Client: The target is a DUF4936 family protein from Undibacterium, possibly one domain of it: MDCYVYFKTPQAQAAQVLQEQALWQQAIAAQLGCQGKLQRRPEIRDGLQTWMEVYRDVPPDFPARLSALLASQSLPLLNSVPRHQELFVDC

Client: The binder is a nanobody, numbered straight along the chain shown, and it starts as: QVQLVESGGGLVRTGGSLRLSCAASGSDVWILIAKWYRQAPGLQREWIATIDVLGDVKYASSVEGRFTGSRENEETVYLYLNNLEPEDTAVYYCEVSLMGRRTPYWGQGTQVTVSS

Predicted starting complex, target first:
Amino acid sequence: MDCYVYFKTPQAQAAQVLQEQALWQQAIAAQLGCQGKLQRRPEIRDGLQTWMEVYRDVPPDFPARLSALLASQSLPLLNSVPRHQELFVDC
Amino acid sequence: QVQLVESGGGLVRTGGSLRLSCAASGSDVWILIAKWYRQAPGLQREWIATIDVLGDVKYASSVEGRFTGSRENEETVYLYLNNLEPEDTAVYYCEVSLMGRRTPYWGQGTQVTVSS
């Protein structure tokens, strides 16, 4: 199962997103055993940048574990923005 | 509203090549997953390739080594068809899953005809 998580932030917050994402990916690797990749759209839409966290080949409980882990982290920007999960399974 | 357009089909001789294109347009579109299918007359639709958000591609064994999928950007993907044989004659479809949309979108299809 693949898990994609997207969220949107004002352009002015891009440096803080990158700082928190570095700590976030370290926590995911340490506690969930998964290495994610961060993508961003090059253009700004409606004053916002769109970011995508990509996690491949994760177990079915990964989305719930990911949300619970984030809630336990001192990552104020990432915990303050709406996060949207999209799940895809191989046939 | 979203529009999805396949293009690049046509008539080509055996051993020839084509590039198929699948382009999504609309407000805030980002193709997360693109799948290429084909359907020859009287046969079931066959999965060919899947292109993910990072541009990595999985192929059906029937086309691996001859067909190449790629991602141009968030809105457009390609399928390169190489060393075409008459058995590759079919209507080619893309199916895309877009960010924030619940159901996939299908294109109208593009005809590929390979002559001997």
């Amino acid at each position: 199962m693949d898990c994609y998580v997207y969220f949107k932030t004002p352009q002015a917050q891009a440096a803080q997103v990158l700082q928190e994402q570095a700590l976030w990916q370290q926590a995911i690797a340490a506690q969930l055993g998964c290495q994610g990749k961060l993508q961003r759209r090059p253009e700004i839409r409606d004053g916002l940048q769109t970011w995508m966290e990509v996690y491949r080949d994760v177990p079915p409980d990964f989305p719930a574990r990911l949300s619970a882990l984030l809630a336990s982290q001192s990552l104020p920007l990432l915990n303050s923005v709406p996060r949207h999960q999209e799940l895809f399974v191989d046939c | 509203q979203v529009q999805l357009v396949e293009s690049g089909g046509g008539l080509v001789r055996t051993g020839g090549s084509l590039r198929l294109s699948c382009a999504a347009s609309g407000s805030d579109v980002w193709i997360l997953i693109a799948k290429w299918y084909r359907q020859a007359p009287g046969l079931q639709r066959e999965w060919i390739a899947t292109i993910d958000v990072l541009g990595d591609v999985k192929y059906a064994s029937s086309v691996e080594g001859r067909f190449t999928g790629s991602r141009e950007n968030e809105e457009t993907v390609y399928l390169y068809l190489n060393n075409l044989e008459p058995e590759d004659t079919a209507v080619y479809y893309c199916e895309v899953s877009l960010m924030g949309r619940r159901t996939p979108y299908w294109g109208q299809g593009t005809q590929v005809t390979v002559s001997s």

Client: What does the binding site look like?

Consultant: Much of it is strand surface. The target offers a greasy area around Tyr4, Met52 and Phe88, bordered by positive charge from Lys8, Arg41, Arg45 and Arg56. In the starting model, the binder's CDR1 places Trp30, Leu32 and Ile33 on the greasy part and Asp28 near Lys8 and Arg41. CDR2 adds Val53 and Leu54, with Asp52 and Asp56 facing Arg56. CDR3 contributes Ser97, Met99 and Gly100. All of this is computed, not measured: a structure prediction model's interface score, rather than a lab assay, labels each effect.

Client: In the first step, the mutations are Trp30 to Lys in CDR1 and Lys58 to Phe in CDR2. What happens?

Consultant: The pair is predicted to strongly destabilize the complex, so the starting design remains the current lead. Trp30 had packed on target Gln39, Arg41, Thr50 and Met52, and Lys58 had paired with target Asp90. The model no longer places the binder confidently, so no new contacts can be read. A likely factor is that Lys30 swaps a broad aromatic ring for positive charge beside Arg41.

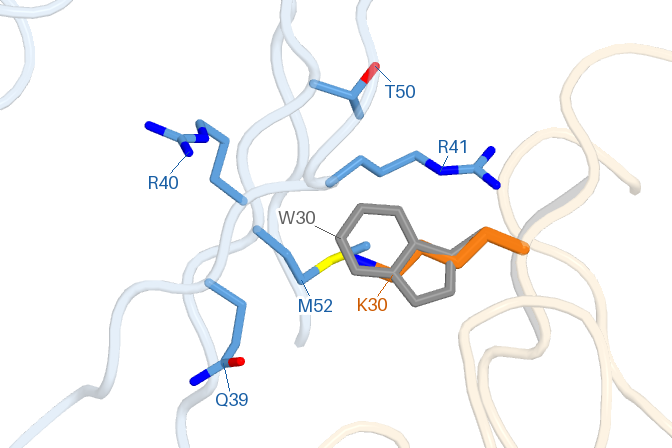
Trp30 to Lys, old side chain gray and new one orange, laid onto the earlier pose near target Gln39, Arg40, Arg41, Thr50 and Met52 in blue. Each close-up shows one of several predicted models, with close polar atoms joined by dashes; some don't hold up in repeat predictions, and the text doesn't count them.

Client: The next step pairs Ile33 to Phe in CDR1 with Ser97 to Arg in CDR3. How does it fare?

Consultant: It is predicted to stabilize the complex, and both mutations carry forward in a new current lead. Ile33 had packed on target Tyr4 and Phe88; Phe33 packs on Phe88 and Cys91. Position 97 keeps its packing on Phe88. Nearby, Trp30 gains Arg40 and Met99 gains Met52, while Leu32 loses Glu86. Phe33's larger aromatic surface may help, but the pair is not separated.

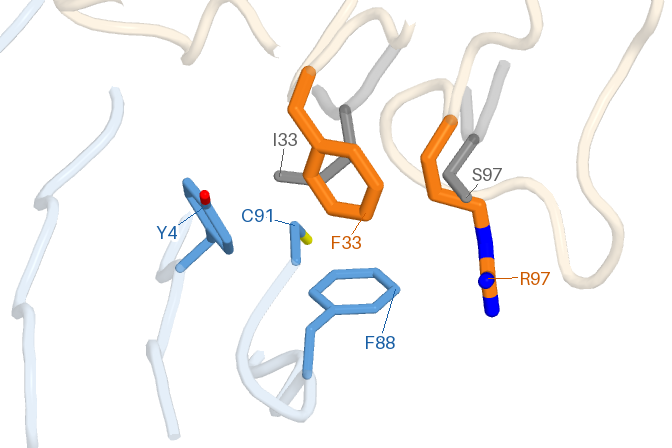
Ile33 to Phe and Ser97 to Arg, with target Tyr4, Phe88 and Cys91.

Client: Now two aspartates change: Asp28 to Tyr in CDR1 and Asp56 to Tyr in CDR2. What is the effect?

Consultant: Together they are predicted to destabilize the complex severely, and the current lead stands. Asp28 had salt bridges with target Lys8 and Arg41, and Asp56 had one with Arg56. With Tyr at both positions, the binder loses its confident placement. The probable problem is the loss of two negative charges that faced positive ones.

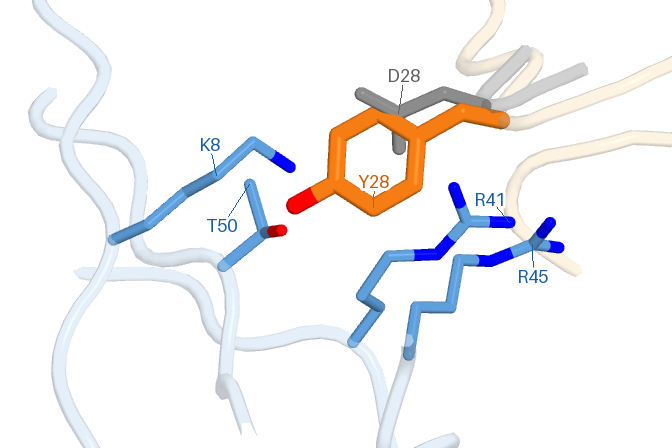
Asp28 to Tyr, laid onto the earlier pose, with target Lys8, Arg41, Arg45 and Thr50.

Client: What about Leu32 to Arg in CDR1 with Val53 to Leu in CDR2?

Consultant: This step is predicted to destabilize the complex by a wide margin, leaving the current lead unchanged. Leu32 had packed on target Met52 and Phe88, and Val53 on Tyr4 and Val54. No dependable arrangement replaces those contacts. Arg32 would put a charge against a greasy surface, which probably hurts, though the share due to Leu53 is unknown.

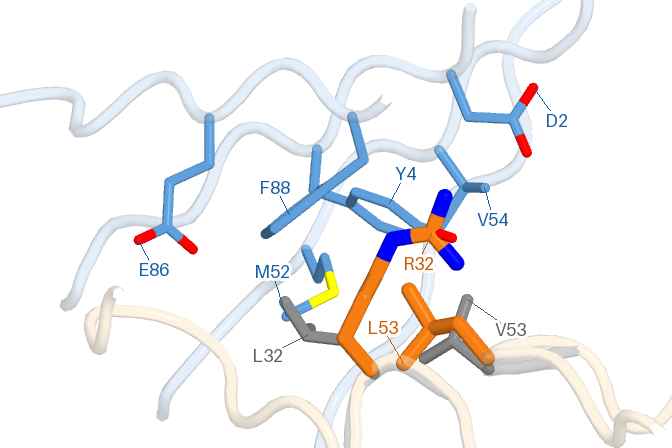
Leu32 to Arg and Val53 to Leu, laid onto the earlier pose, with target Asp2, Tyr4, Met52, Val54, Glu86 and Phe88.

Client: Val53 to Gln and Asp56 to Val, both in CDR2, come next. Where do they lead?

Consultant: They are predicted to destabilize the complex plainly, though less than the steps that lose their placement. The current lead is kept. Gln53 still packs on target Tyr4 and Val54 and even gains a hydrogen bond to Gln39. Val56, however, only grazes Arg56, where Asp56 had a salt bridge; binder Asp52 now packs on that arginine. The lost charge pair is the likelier cost.

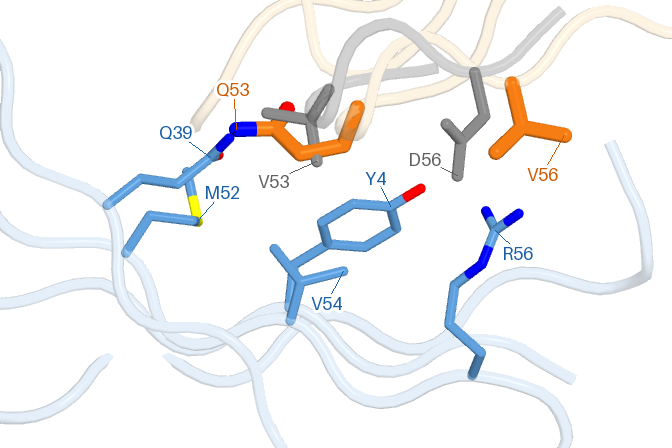
Val53 to Gln and Asp56 to Val, with target Tyr4, Gln39, Met52, Val54 and Arg56.

Client: Then Lys35 to Leu in CDR1 and Gly100 to Ala in CDR3?

Consultant: This pair is also predicted to destabilize the complex, again plainly rather than drastically, so the current lead holds. Position 35 has no steady target contact before or after. Gly100 had only light contact with target Tyr6 and Glu86, while Ala100 packs on Tyr6. These contacts do not explain the setback.

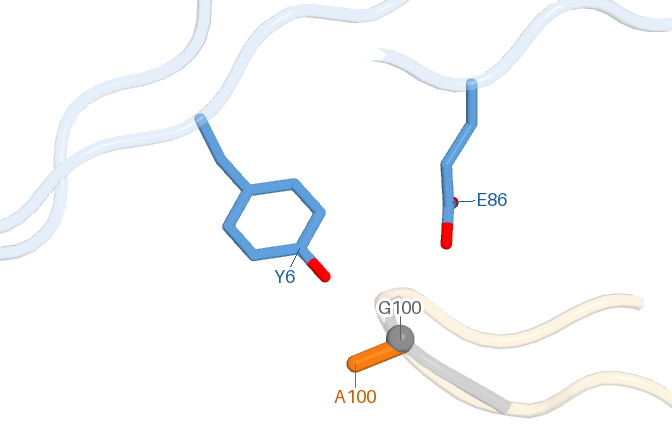
Gly100 to Ala, with target Tyr6 and Glu86.

Client: What if Trp30 becomes Phe and Val53 becomes Met?

Consultant: The prediction is a strongly destabilized complex, and the current lead does not change. Trp30 had packed on target Gln39, Arg40, Arg41, Thr50 and Met52, and Val53 on Tyr4 and Val54. The model finds no reliable placement for the new pair. Phe30 is still aromatic but smaller, so it may cover less of that surface; Met53 could equally be involved.

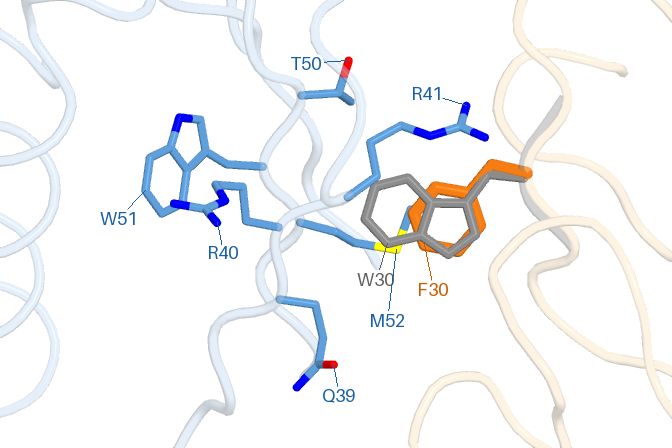
Trp30 to Phe, laid onto the earlier pose, with target Gln39, Arg40, Arg41, Thr50, Trp51 and Met52.

Client: Trp30 to Phe appears again, this time with Val29 to Ala beside it in CDR1. What is the result?

Consultant: It too is predicted to destabilize the complex heavily; the current lead survives. Val29 had used its backbone to hydrogen-bond target Arg41, next to the broad packing of Trp30. Confidence in the pose disappears. Ala29 still has a backbone, so the smaller ring at position 30 is a reasonable suspect, but not an isolated one.

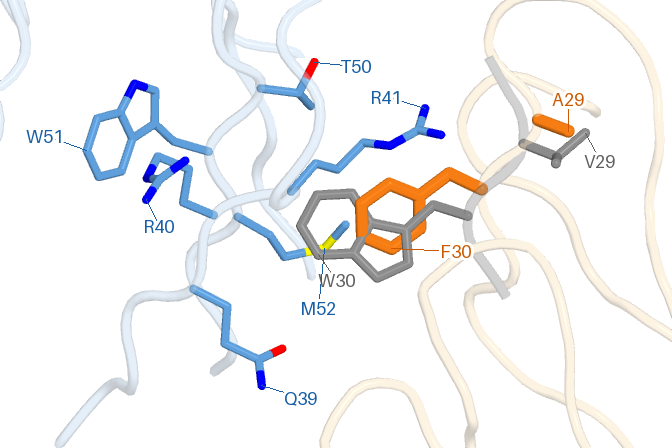
Trp30 to Phe and Val29 to Ala, with target Gln39, Arg40, Arg41, Thr50, Trp51 and Met52.

Client: And Val53 to Tyr with Leu54 to Ile in CDR2?

Consultant: Strong destabilization is predicted, so neither mutation enters the current lead. Val53 had packed on target Tyr4 and Val54, and Leu54 on Lys37, Gln39, Val54 and Arg56. The binding pose becomes uncertain. Tyr53 is much bulkier than Val and may not fit, though Ile54 is changed at the same time.

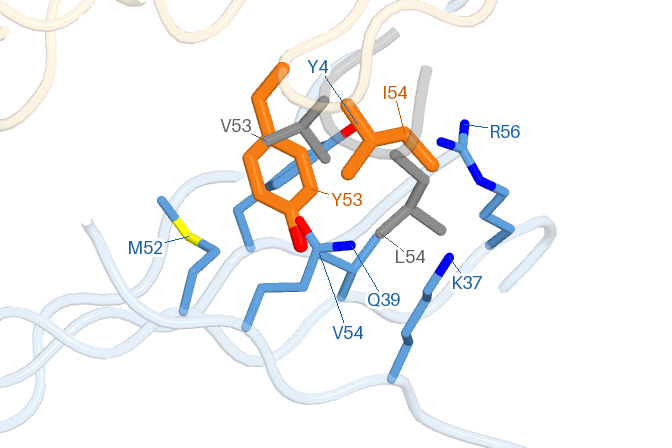
Val53 to Tyr and Leu54 to Ile, with target Tyr4, Lys37, Gln39, Met52, Val54 and Arg56.

Client: The following step has Asp52 to Glu and Leu54 to Ala. How do they do?

Consultant: They are predicted to destabilize the complex greatly, and the current lead remains. Asp52 had a salt bridge with target Arg56; Leu54 had packed on Lys37, Gln39, Val54 and Arg56. Neither new side chain has a trustworthy position. Glu52 keeps the negative charge, so charge loss is no explanation, and the contacts do not show which mutation is at fault.

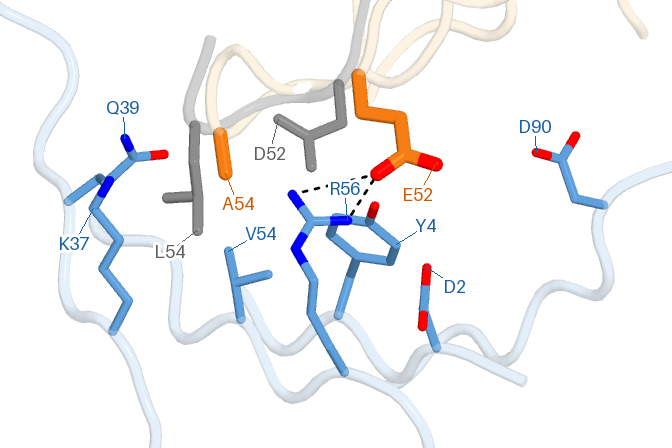
Leu54 to Ala and Asp52 to Glu, with target Asp2, Tyr4, Lys37, Gln39, Val54, Arg56 and Asp90.

Client: Position 52 changes again, Asp to Gln, together with Leu98 to Val in CDR3. What now?

Consultant: The complex is predicted to be stabilized, and the current lead now carries Gln52 and Val98. Asp52's salt bridge with target Arg56 gives way to packing on that arginine plus a hydrogen bond to Tyr4. Asp56 keeps its own salt bridge to Arg56 but loses some packing. Position 98 has no steady contact either way. Gln52's ability to serve both neighbours may be the gain.

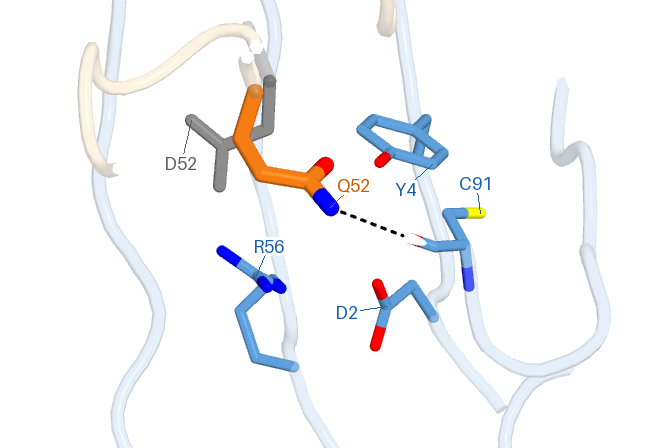
Asp52 to Gln, with target Asp2, Tyr4, Arg56 and Cys91.

Client: Trp30 to Tyr and Asp56 to Gly?

Consultant: That combination is predicted to destabilize the complex sharply, so the current lead stays put. Trp30 had packed on target Gln39, Arg40, Arg41, Thr50 and Met52, while Asp56 had its salt bridge with Arg56. No confident pose emerges. Gly56 has no side chain to pair with the arginine, a likely loss, and Tyr30 may add to it.

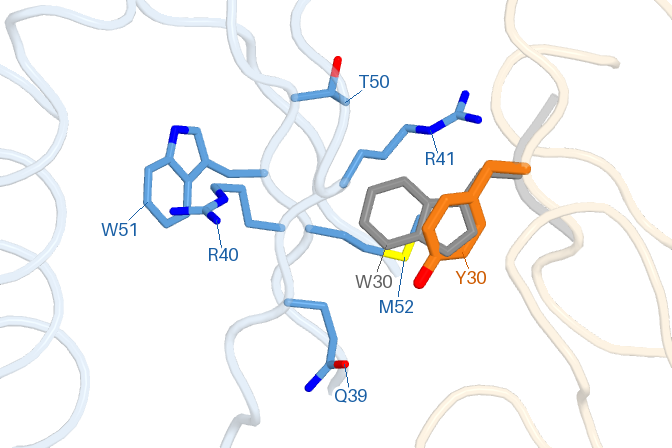
Trp30 to Tyr, laid onto the earlier pose, with target Gln39, Arg40, Arg41, Thr50, Trp51 and Met52.

Client: What do Asp28 to Tyr and Phe33 to Tyr do together in CDR1?

Consultant: Heavy destabilization is predicted, and the current lead is retained. Asp28 had salt bridges with target Lys8, Arg41 and Arg45, and Phe33 had packed on Phe88 and Cys91. The model cannot settle on a replacement. Tyr28 lacks the negative charge that suits this basic patch, which probably matters; the part played by Tyr33 is unclear.

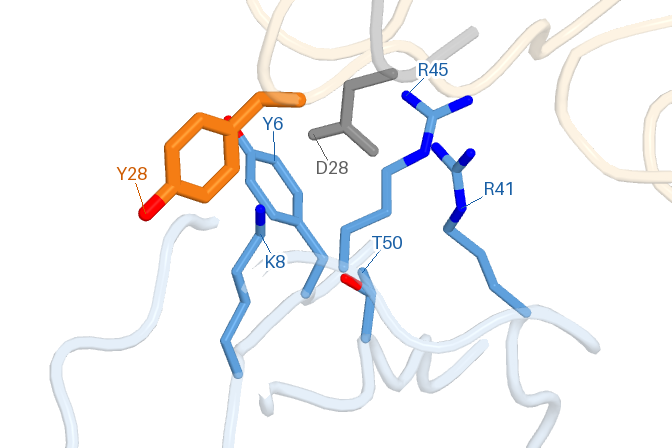
Asp28 to Tyr, with target Tyr6, Lys8, Arg41, Arg45 and Thr50.

Client: Consider Asp28 to Glu with Leu54 to Thr.

Consultant: This step is predicted to stabilize the complex, and Glu28 and Thr54 join the current lead. Glu28 keeps the salt bridge with target Lys8 and packs on Arg45, though it gives up the one with Arg41. Thr54 packs on Lys37 and Val54, and its backbone hydrogen-bonds Lys37. Elsewhere, Trp30 gains Trp51, Val53 gains a backbone hydrogen bond to Gln39, and framework Glu74 gains Pro42. Keeping negative charge at position 28 probably helps, but the credit is shared.

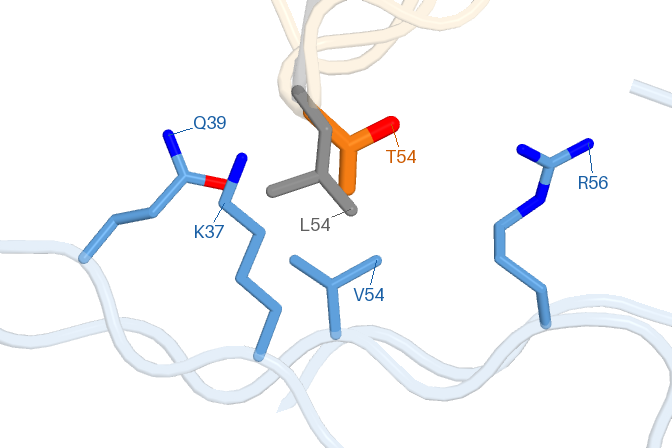
Leu54 to Thr, with target Lys37, Gln39, Val54 and Arg56.

Client: Then Glu28 goes back to Asp, and Val53 becomes Phe?

Consultant: The complex is predicted to be strongly destabilized, so Glu28 and Val53 stay in the current lead. Glu28 had bridged to target Lys8 and packed on Arg45; Val53 had packed on Tyr4 and Met52, with its backbone bonded to Gln39. The placement is lost. Asp28 keeps its charge, so the bulk of Phe53 is the likelier trouble.

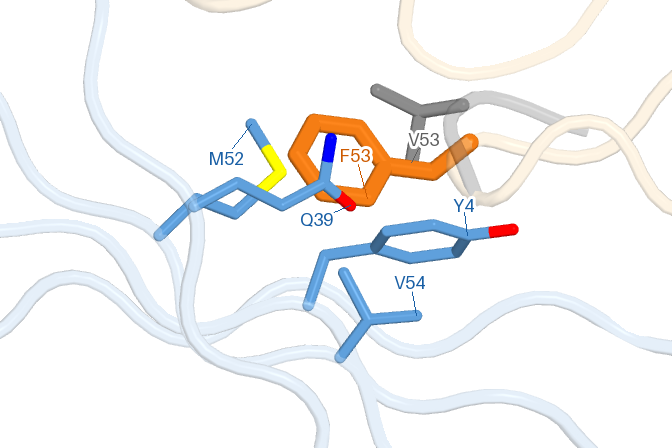
Val53 to Phe, laid onto the earlier pose, with target Tyr4, Gln39, Met52 and Val54.

Client: How about Glu28 to His and Arg97 to Lys?

Consultant: They are predicted to destabilize the complex badly, and the current lead is untouched. Glu28 had its salt bridge with target Lys8, and Arg97 had packed on Phe88. The new pair has no reliable pose. His28 gives up the negative charge facing Lys8, which is the plainest reason, while the effect of Lys97 cannot be separated.

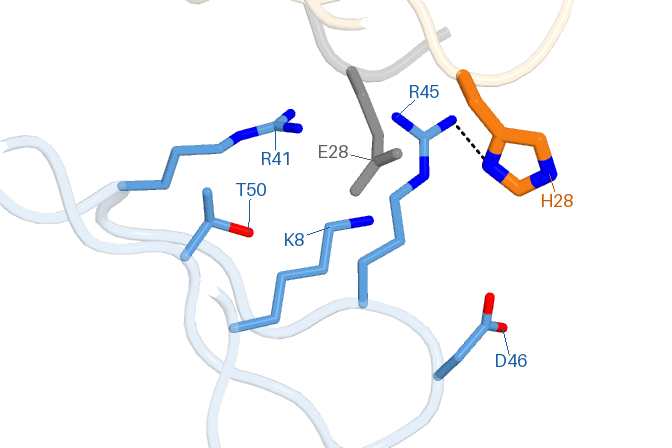
Glu28 to His, with target Lys8, Arg41, Arg45, Asp46 and Thr50.

Client: Thr54 to Val comes with Met99 to Glu in CDR3. What follows?

Consultant: Pronounced destabilization is predicted, and the current lead persists. Met99 had packed on target Tyr6, Thr50 and Met52; Thr54 had packed on Lys37 and Val54 and bonded Lys37 through its backbone. Those interactions can no longer be modelled with confidence. Glu99 probably suffers from placing a charge where Met had made largely greasy contacts.

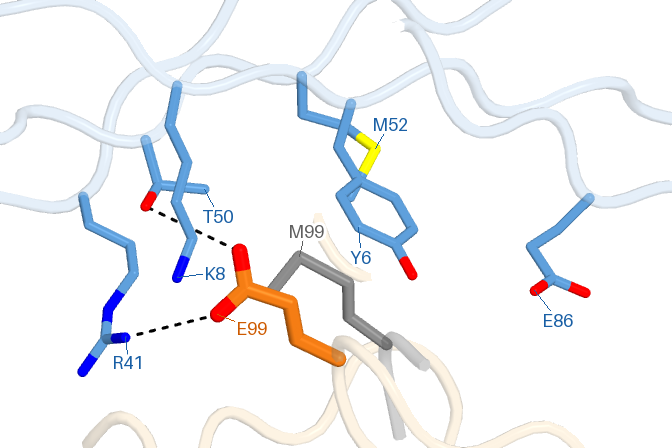
Met99 to Glu, with target Tyr6, Lys8, Arg41, Thr50, Met52 and Glu86.

Client: And Leu32 to Trp with the binder's own Thr50 to Phe?

Consultant: The two are predicted to destabilize the complex strongly, so the current lead is unaltered. Leu32 had packed on target Tyr4, Met52 and Phe88, while binder Thr50 had only brushed Cys91. The pose does not hold up. Both replacements are far larger, and crowding is a plausible cause.

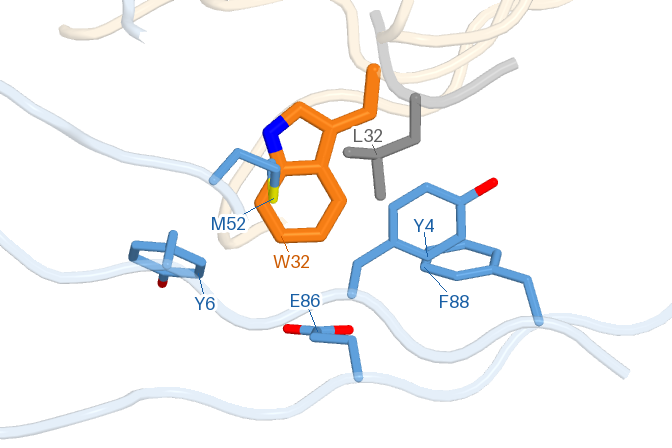
Leu32 to Trp, with target Tyr4, Tyr6, Met52, Glu86 and Phe88.

Client: Ser27 to His and Phe33 to Pro, both in CDR1?

Consultant: Strong destabilization is predicted here as well, and the current lead stands. This time the placement stays readable. Ser27's hydrogen bond to target Arg45 shrinks to a faint touch from His27, and Trp30 loses its packing on Trp51. Pro33 still packs on Tyr4 and Phe88, though without an aromatic ring. The listed contacts only partly account for so large a drop.

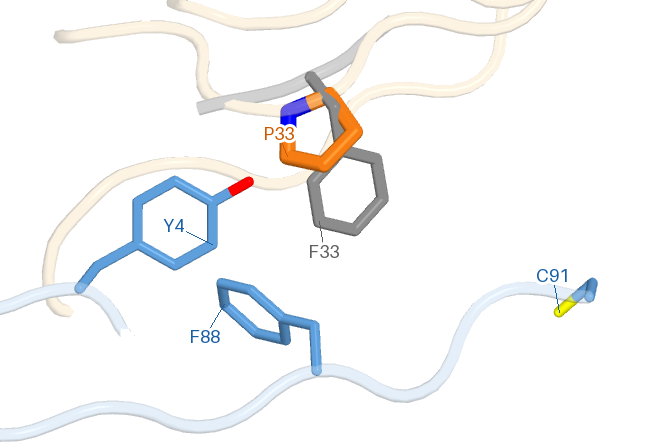
Phe33 to Pro, with target Tyr4, Phe88 and Cys91.

Client: Which design ends up best?

Consultant: The lead formed by Glu28 and Thr54, which also carries Phe33, Gln52, Arg97 and Val98. It is predicted to be far more stable in complex than the starting design, with a confident interface: QVQLVESGGGLVRTGGSLRLSCAASGSEVWILFAKWYRQAPGLQREWIATIQVTGDVKYASSVEGRFTGSRENEETVYLYLNNLEPEDTAVYYCEVRVMGRRTPYWGQGTQVTVSS

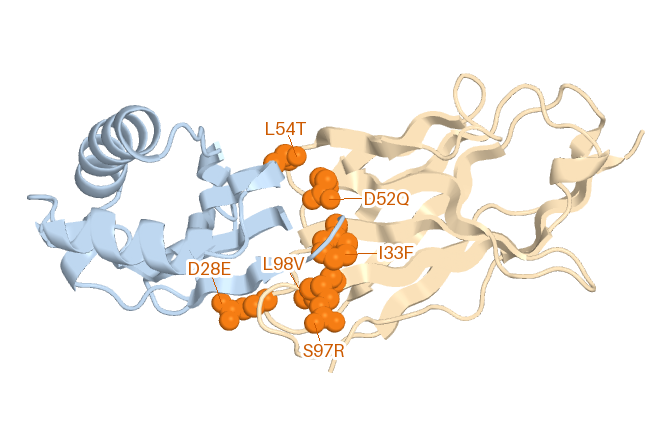
The whole final complex, target pale blue and binder pale orange, with side chains that differ from the start as orange spheres.

Client: So what does this target want from a binder?

Consultant: The predictions favor negative charge at position 28, facing Lys8 and its basic neighbours; Asp and Glu both appear in leads, while Tyr and His appear only in failing pairs. Asp56 is worth keeping opposite Arg56, since every step that removes it is predicted to destabilize.

On the greasy surface, they favor Trp30, Leu32, Phe33 and Met99. Lys, Phe and Tyr all fare badly at position 30, as do Arg and Trp at 32. Val53 looks best left alone, because every replacement tried sits in a losing pair. Gln suits position 52 and Thr suits 54, each within a winning pair.

What to avoid is charge placed on the greasy area, loss of negative charge beside the target's lysines and arginines, and extra bulk at positions 32 and 53. Since mutations arrive in pairs, these remain leanings rather than proven single effects, and whether any of these designs really binds is unknown.